# Nanobody substitutions against UPF0102 protein DCF84_02095

The starting design is a 114-residue nanobody (VHH) modelled against the Bacteroidota protein DCF84_02095, of the UPF0102 family, or possibly one domain of it.

Target sequence: MKHKLGIIGERWAQLYLRQVGIMPIDQNVRYHGSEIDIIGLEKDCLVFIEVKTRRSHRYGWPESAVDSRKQAHMVQVARFYCDDMQWSSPTRFDVIALSLSGHMLSIYHIRDAFYPNLN

Starting design: QVQLQESGGGLVQAGGSLRLSCAASGSISSRSIMGWYRQAPGKQREFVAISIGRRNKYAGSVKGRFTISRDNAKNTVYLQMNSLEPEDTAVYYCNVARDSAEYWGQGTQVTVSA

Folding the sequences together gives this model.
């Protein structure tokens, strides 16, 4: 079950993505129990996006690293998505970290947060 | 270089239909991503429909009402717009993306009156 903070974070992430030229084209894409939060398009590059959101009393960022198990799950979903589309153009994996502290929303966008395991 | 020219816009009553065309000057491969975006006054440009890979993707607000199609032999992409509503009023732009570049048309106005 996705909590309200995560839903709010994904909405803000989509607004941010549009502003920086990454158009969201799909969300909450699932495959075998795994999910990618947002799939965006930047020119001819598919961008698979993990959104991390937390409420913090400090002006710090949530953990931006994607652990190896989550990376494997995201790659599995991304591979399915690309195969379904017969996609042969570039792909990448990004993280958007959002921190809500009081009335301050801070966004940290990590491009190419990890590279898929080619197995 | 690719130059894009949209056509088919105009004024239509709510509930009506329009078909937009976008002709490209230059070579467009089947790998190119072709699509339609729109921008209403005072709003961000938003995705409407794209032909991507072997699939078509649609914005939720137009799904079931709009249909994108492409004719690679004519270097042309189309947007069939049915059941038009006043909130569909916008300038509609054609976009082609390939090889880490993208190209935009000049836009065509669509106005839907109540």

Numbering is sequential along each chain, with no antibody scheme. All structures and effects come from comparing computed models, and none is measured.

The binder's framework residues Y37 and F47 rest on target M23, while F47 and CDR2's I50 meet target I25. I33 in CDR1 and I52 in CDR2 share target L41 and W87. CDR2 also makes salt bridges, from R54 and R55 to the target's helical D84 and from K57 to its strand residue D26. CDR3 lies along the target's K43–D44 loop.

Every substitution is in the binder. Each design is built on and compared with the reference, the best design so far, and its substitutions carry forward only if it becomes the new reference.

## 1. What does D99K do in CDR3?

Prediction: The design ranks lower. D99 sits close to the like-charged target D44, so lysine looks a natural partner. Position 99 keeps its backbone hydrogen bond to D44, and binder S100 gains one to target K43, but no salt bridge appears. These contacts do not explain the drop.

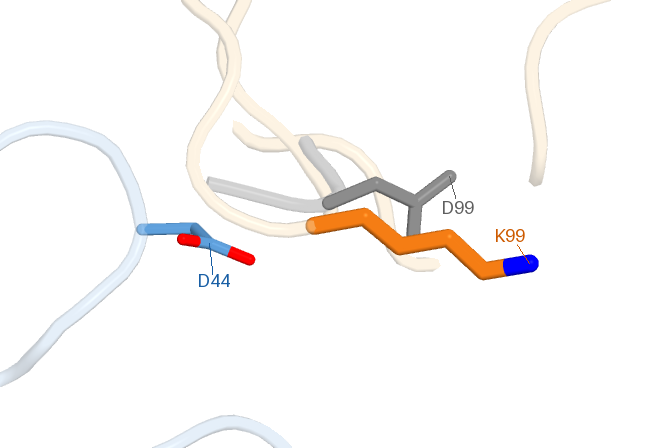
D99K beside target D44, with the old side chain gray, the new one orange and target residues blue. Each close-up shows one of several predicted models, with close polar atoms joined by dashes; some don't hold up in repeat predictions, and the text doesn't count them.

## 2. How does R31K + G53R + R55K + A97Y fare?

Prediction: Predicted binding is far weaker, and no reliable pose emerges. In the reference, R31 and G53 only graze the target, R55 pairs with target D84, and A97 fits against target K43 and D44. Tyrosine may crowd that loop, or lysine may poorly replace R55, but the effects cannot be separated.

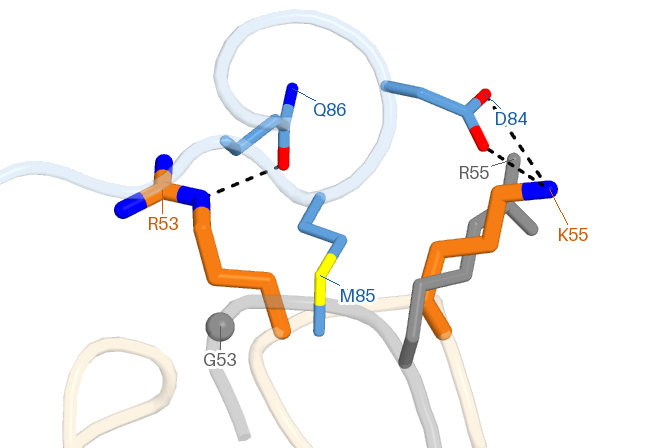
R55K and G53R with target D84, M85 and Q86.

## 3. What follows from R31I + G53L + S100R + A101L?

Prediction: The ranking hardly moves. I31 makes no lasting contact, while L53 and L101 merely brush the target, so the added hydrophobic surface finds little to cover. R100 keeps serine's backbone hydrogen bond to target D44. Nearby packing reshuffles, with binder I50 moving from target I25 to L41.

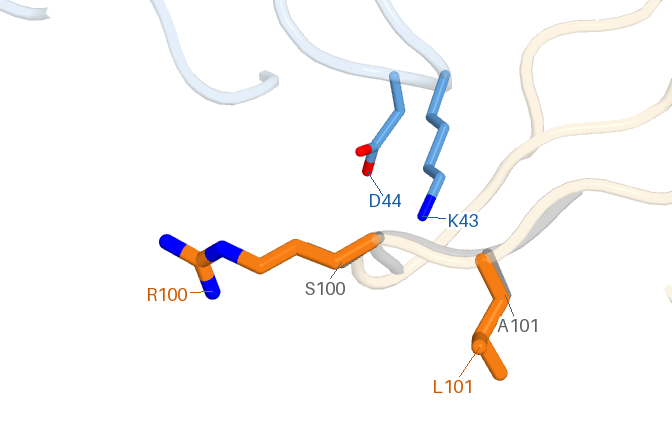
S100R and A101L with target K43 and D44.

## 4. What about R98Y + S100G in CDR3?

Prediction: The calculation has no real preference. Tyrosine skims target D44 as arginine did, and binder D99 no longer sits close to that like charge. Glycine preserves the hydrogen bond from position 100 to D44, as expected for a backbone contact.

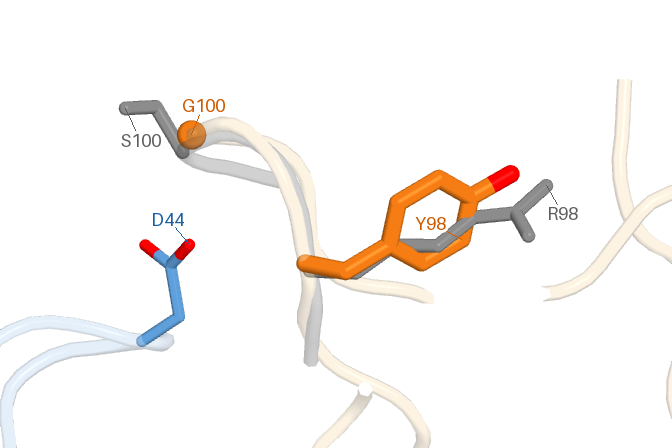
S100G and R98Y with target D44.

## 5. Where does R31I + I50M + I52F + R54G rank?

Prediction: It ranks far lower, with no dependable placement on the target. The reference packs I50 on target I25 and I52 among target L41, M85 and W87, while R54 bonds to target D84. Phenylalanine may be too bulky at 52, and glycine removes the charge at 54, but neither is tested alone.

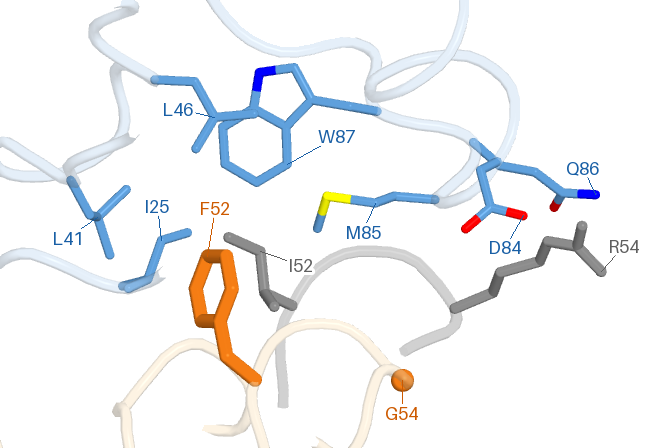
I52F and R54G with target I25, L41, D84, M85 and W87.

## 6. What is the effect of R31W + R54M + R55L + R98Y?

Prediction: The predicted effect is strongly negative, and the model cannot settle on a complex. Positions 31 and 98 are marginal in the reference, but R54 and R55 both pair with target D84. Methionine and leucine cannot form salt bridges, so losing both partners of that acid is a plausible cause.

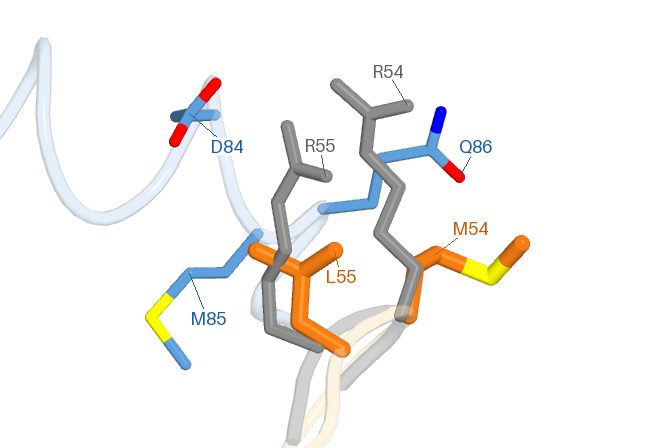
R54M and R55L with target D84, M85 and Q86.

## 7. How does CDR3 respond to A101Y + E102R?

Prediction: This is a much poorer predicted binder, without a trustworthy pose. In the reference, A101 brushes target K43 and E102 packs against it. Arginine may repel that lysine, or tyrosine may not fit beside it.

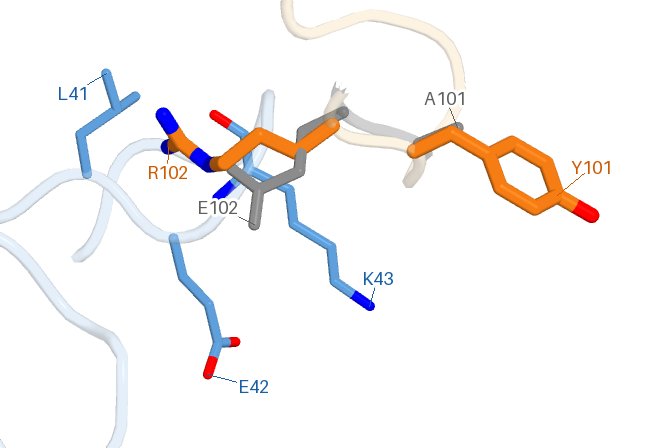
E102R and A101Y with target L41, E42 and K43.

## 8. What does R54K change in CDR2?

Prediction: Predicted binding is about the same. Lysine loses arginine's salt bridge and hydrogen bond to target D84, but keeps the backbone bond to target M85 and the packing on M85 and Q86. Binder I50 shifts from target I25 to L41. This particular salt bridge seems dispensable, at least with binder R55 present.

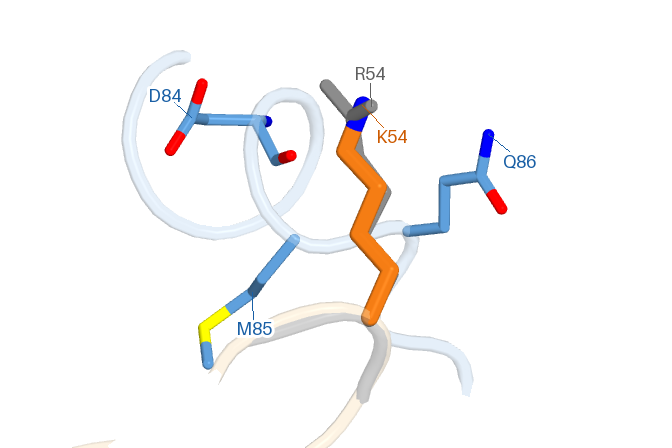
R54K with target D84, M85 and Q86.

## 9. How does I33F + R55Y + A97M + S100Q compare?

Prediction: The calculation heavily disfavors it and finds no convincing pose. I33 normally packs on target L41, D44 and W87, and A97 on target K43 and D44. Enlarging both may overfill this area, while tyrosine removes R55's charge beside target D84. Glutamine replaces a serine that bonds through its backbone.

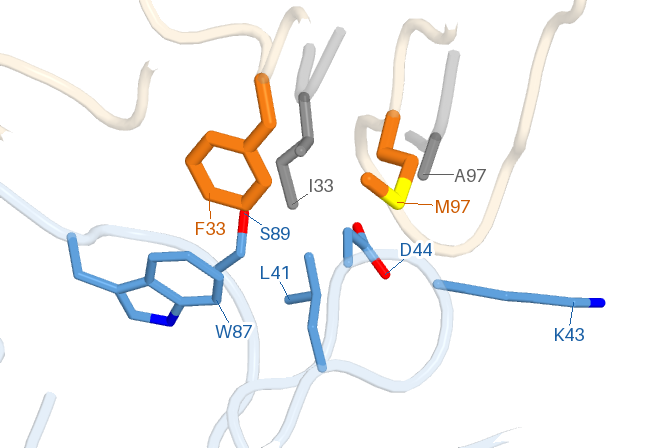
I33F and A97M with target L41, K43, D44 and W87.

## 10. What comes of R31K + S100G + A101E + E102S?

Prediction: The design ranks higher and becomes the reference. Contacts change little: K31 grazes target S88, G100 retains the backbone bond to target D44, and S102 still packs on target K43. E101 could complement that lysine's charge, but it makes only slight contact. No single substitution can take the credit.

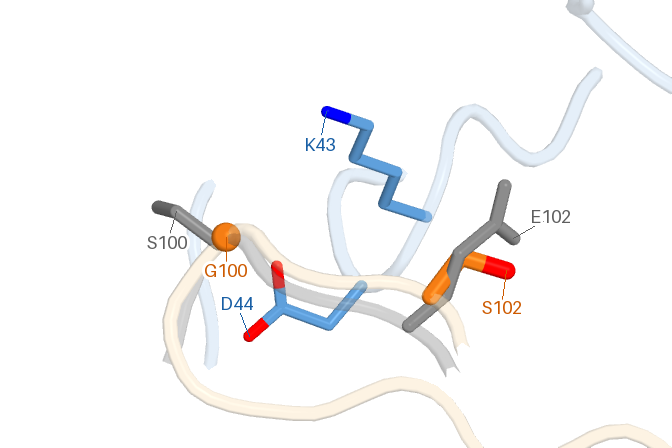
S100G and E102S with target K43 and D44.

## 11. What happens with K31T + R55H + K57Y + D99H?

Prediction: Predicted binding weakens sharply, and the pose is unresolved. The reference pairs R55 with target D84 and K57 with target D26. Mostly neutral histidine and uncharged tyrosine are poor partners for these acids, a likely cause, though the changes at 31 and 99 may contribute.

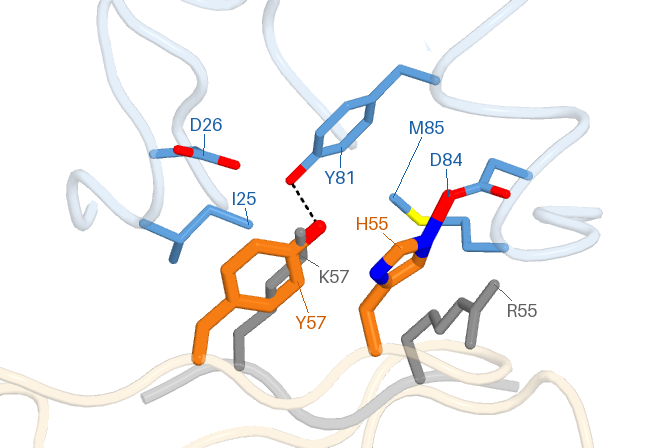
K57Y and R55H with target D26, Y81, D84 and M85.

## 12. How does R54H + A97E rank?

Prediction: It ranks below the reference. H54 keeps the backbone bond to target M85 and adds a hydrogen bond to Q86, but loses D84 and the packing on M85. E97 still lies against target K43 and D44, while binder S102 loses K43. Since design 8 tolerates losing the same salt bridge, the lost packing or an acid beside D44 is the likelier problem.

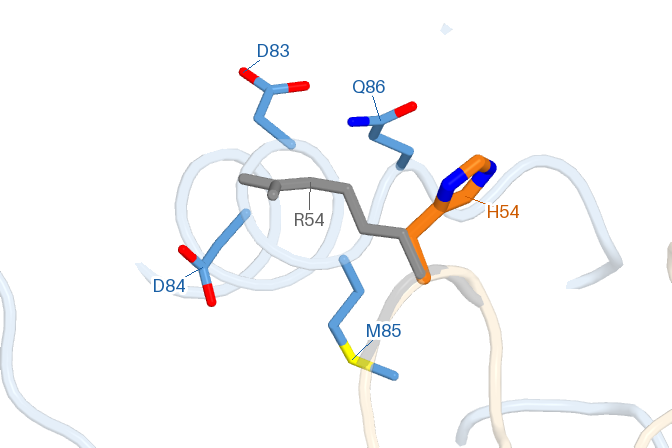
R54H with target D84, M85 and Q86.

## 13. What do I50L + R98Q do together?

Prediction: The predicted effect is positive, making this the new reference. L50 lightly touches target I25 and L41, where isoleucine packed on I25. Q98 skims target D44 as arginine did, and binder D99 is no longer close to that acid. Design 4 relieves the same charge contact without benefit, so the gain has no clear explanation.

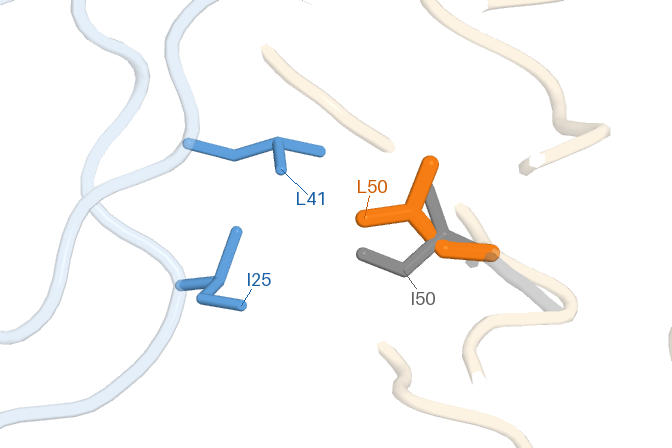
I50L with target I25 and L41.

## 14. What does S32A do in CDR1?

Prediction: The ranking is essentially unchanged. Neither serine nor alanine makes a persistent contact with the target, so removing the hydroxyl gives up nothing at the interface.

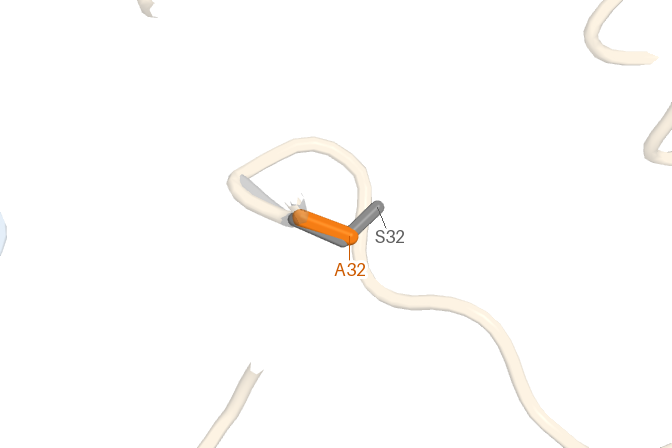
S32A, with no target residue near enough to draw.

## 15. How does S32A + I33V + L50I + R54G fare?

Prediction: It is a poorer predicted binder. The shorter V33 keeps target D44 and W87 but loses L41, and I50 packs on target I25 again. G54 retains only the backbone bond to target M85, and binder K57 loses a hydrogen bond to target Y81. S32A is neutral alone, so suspicion falls on the other three, especially the missing side chain at 54.

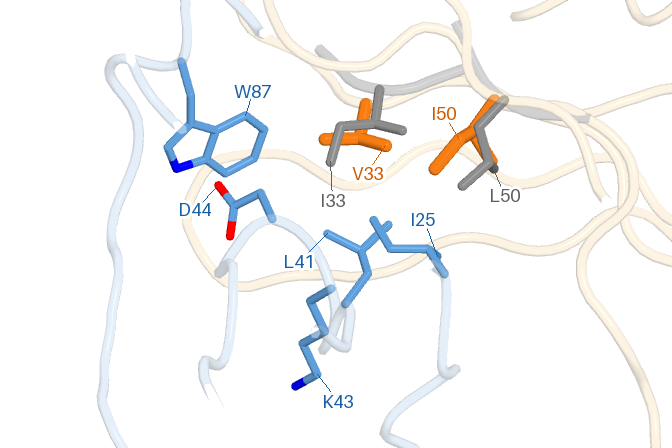
I33V and L50I with target I25, L41, D44 and W87.

## 16. What results from K31T + I52E + G53S + E101K?

Prediction: It ranks level with the reference. E52 keeps target W87 but trades packing on L41 and M85 for hydrogen bonds to S88 and S89, and binder S53 also bonds to target S88. Binder R54 releases target D84, and framework R45 reaches target R18 and M23. Positions 31 and 101 stay marginal. Gains and losses appear to cancel.

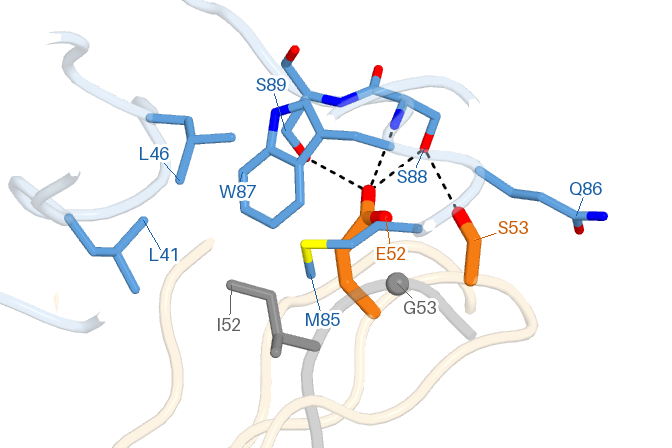
I52E and G53S with target L41, M85, W87, S88 and S89.

## 17. What does I52T do in CDR2?

Prediction: The calculation favors it, and it becomes the reference. Threonine, branched like isoleucine but smaller and polar, keeps target W87 and gives up L41 and M85. Binder R54 exchanges its hydrogen bond to the target D84 backbone for bonds to the Q86 backbone and S88. Binder I33 loses target L41, and R45 replaces F47 on target M23. The smaller residue may let the nanobody settle differently.

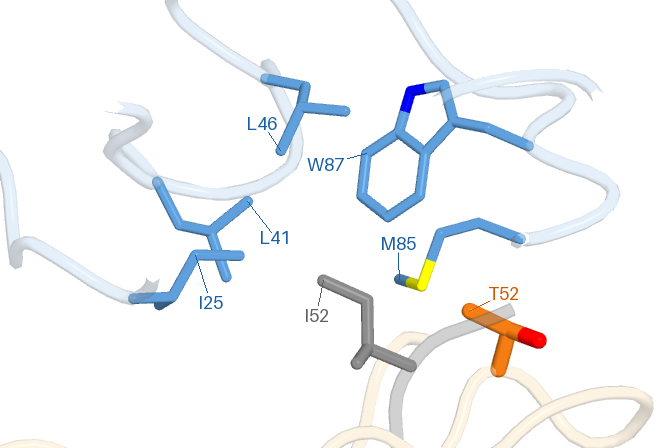
I52T with target L41, M85 and W87.

## 18. What is the effect of K31D + I33M + L50G + T52Q?

Prediction: The design ranks far lower, and its pose is uncertain. K31 is peripheral, but the reference packs L50 on target I25 and both I33 and T52 on target W87. Glycine removes the first contact, and longer, flexible side chains may disturb the other two.

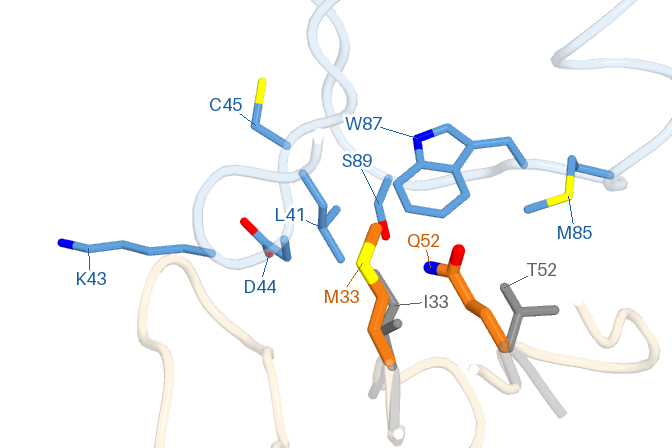
I33M and T52Q, overlaid on the reference pose, with target L41, D44, M85 and W87.

## The overall best design

Design 17 is best, carrying R31K + I50L + I52T + R98Q + S100G + A101E + E102S. It ranks far above the start, and its interface is predicted with confidence.

Final sequence: QVQLQESGGGLVQAGGSLRLSCAASGSISSKSIMGWYRQAPGKQREFVALSTGRRNKYAGSVKGRFTISRDNAKNTVYLQMNSLEPEDTAVYYCNVAQDGESYWGQGTQVTVSA

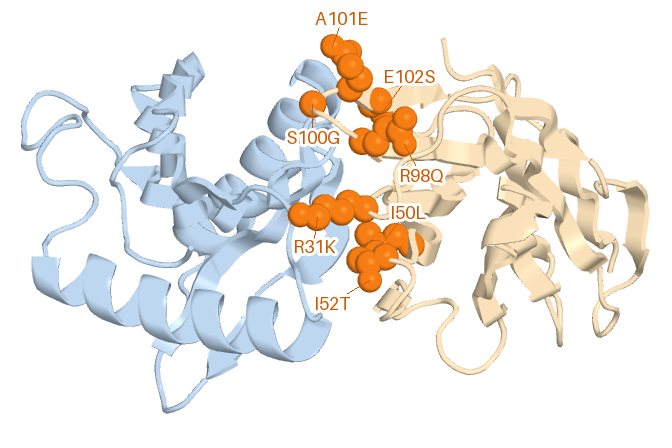
The final complex, with the target pale blue, the binder pale orange and side chains that differ from the start as orange spheres.

## What does this target want from a binder?

The predictions favor hydrophobic cover for the target's M23–I25 strand, supplied by binder Y37, F47 and L50. Framework Q44 and R45 extend the interface to target L15 and R18. Against target W87, they favor compact, branched side chains at binder I33 and T52. Threonine at 52 is the only improvement isolated by a single substitution.

CDR2 is best kept basic. In the final model, K57 pairs with target D26, R55 bonds to the target D84 backbone and packs on M85 and Q86, and R54 bonds to target Q86 and S88. Every design replacing R55 or K57 loses its pose, though always alongside other changes.

Along target K43 and D44, the models favor small side chains at binder 97 and 102 and backbone hydrogen bonds from D99 and G100. Positions 31, 32, 98 and 100 tolerate variation.

The calculation disfavors lysine at 99 even though it faces an acid. On the less direct evidence of combined substitutions, it also argues against bulk at 33, 52 and 97, glycine at 50 or 54, and tyrosine at 101 together with arginine at 102.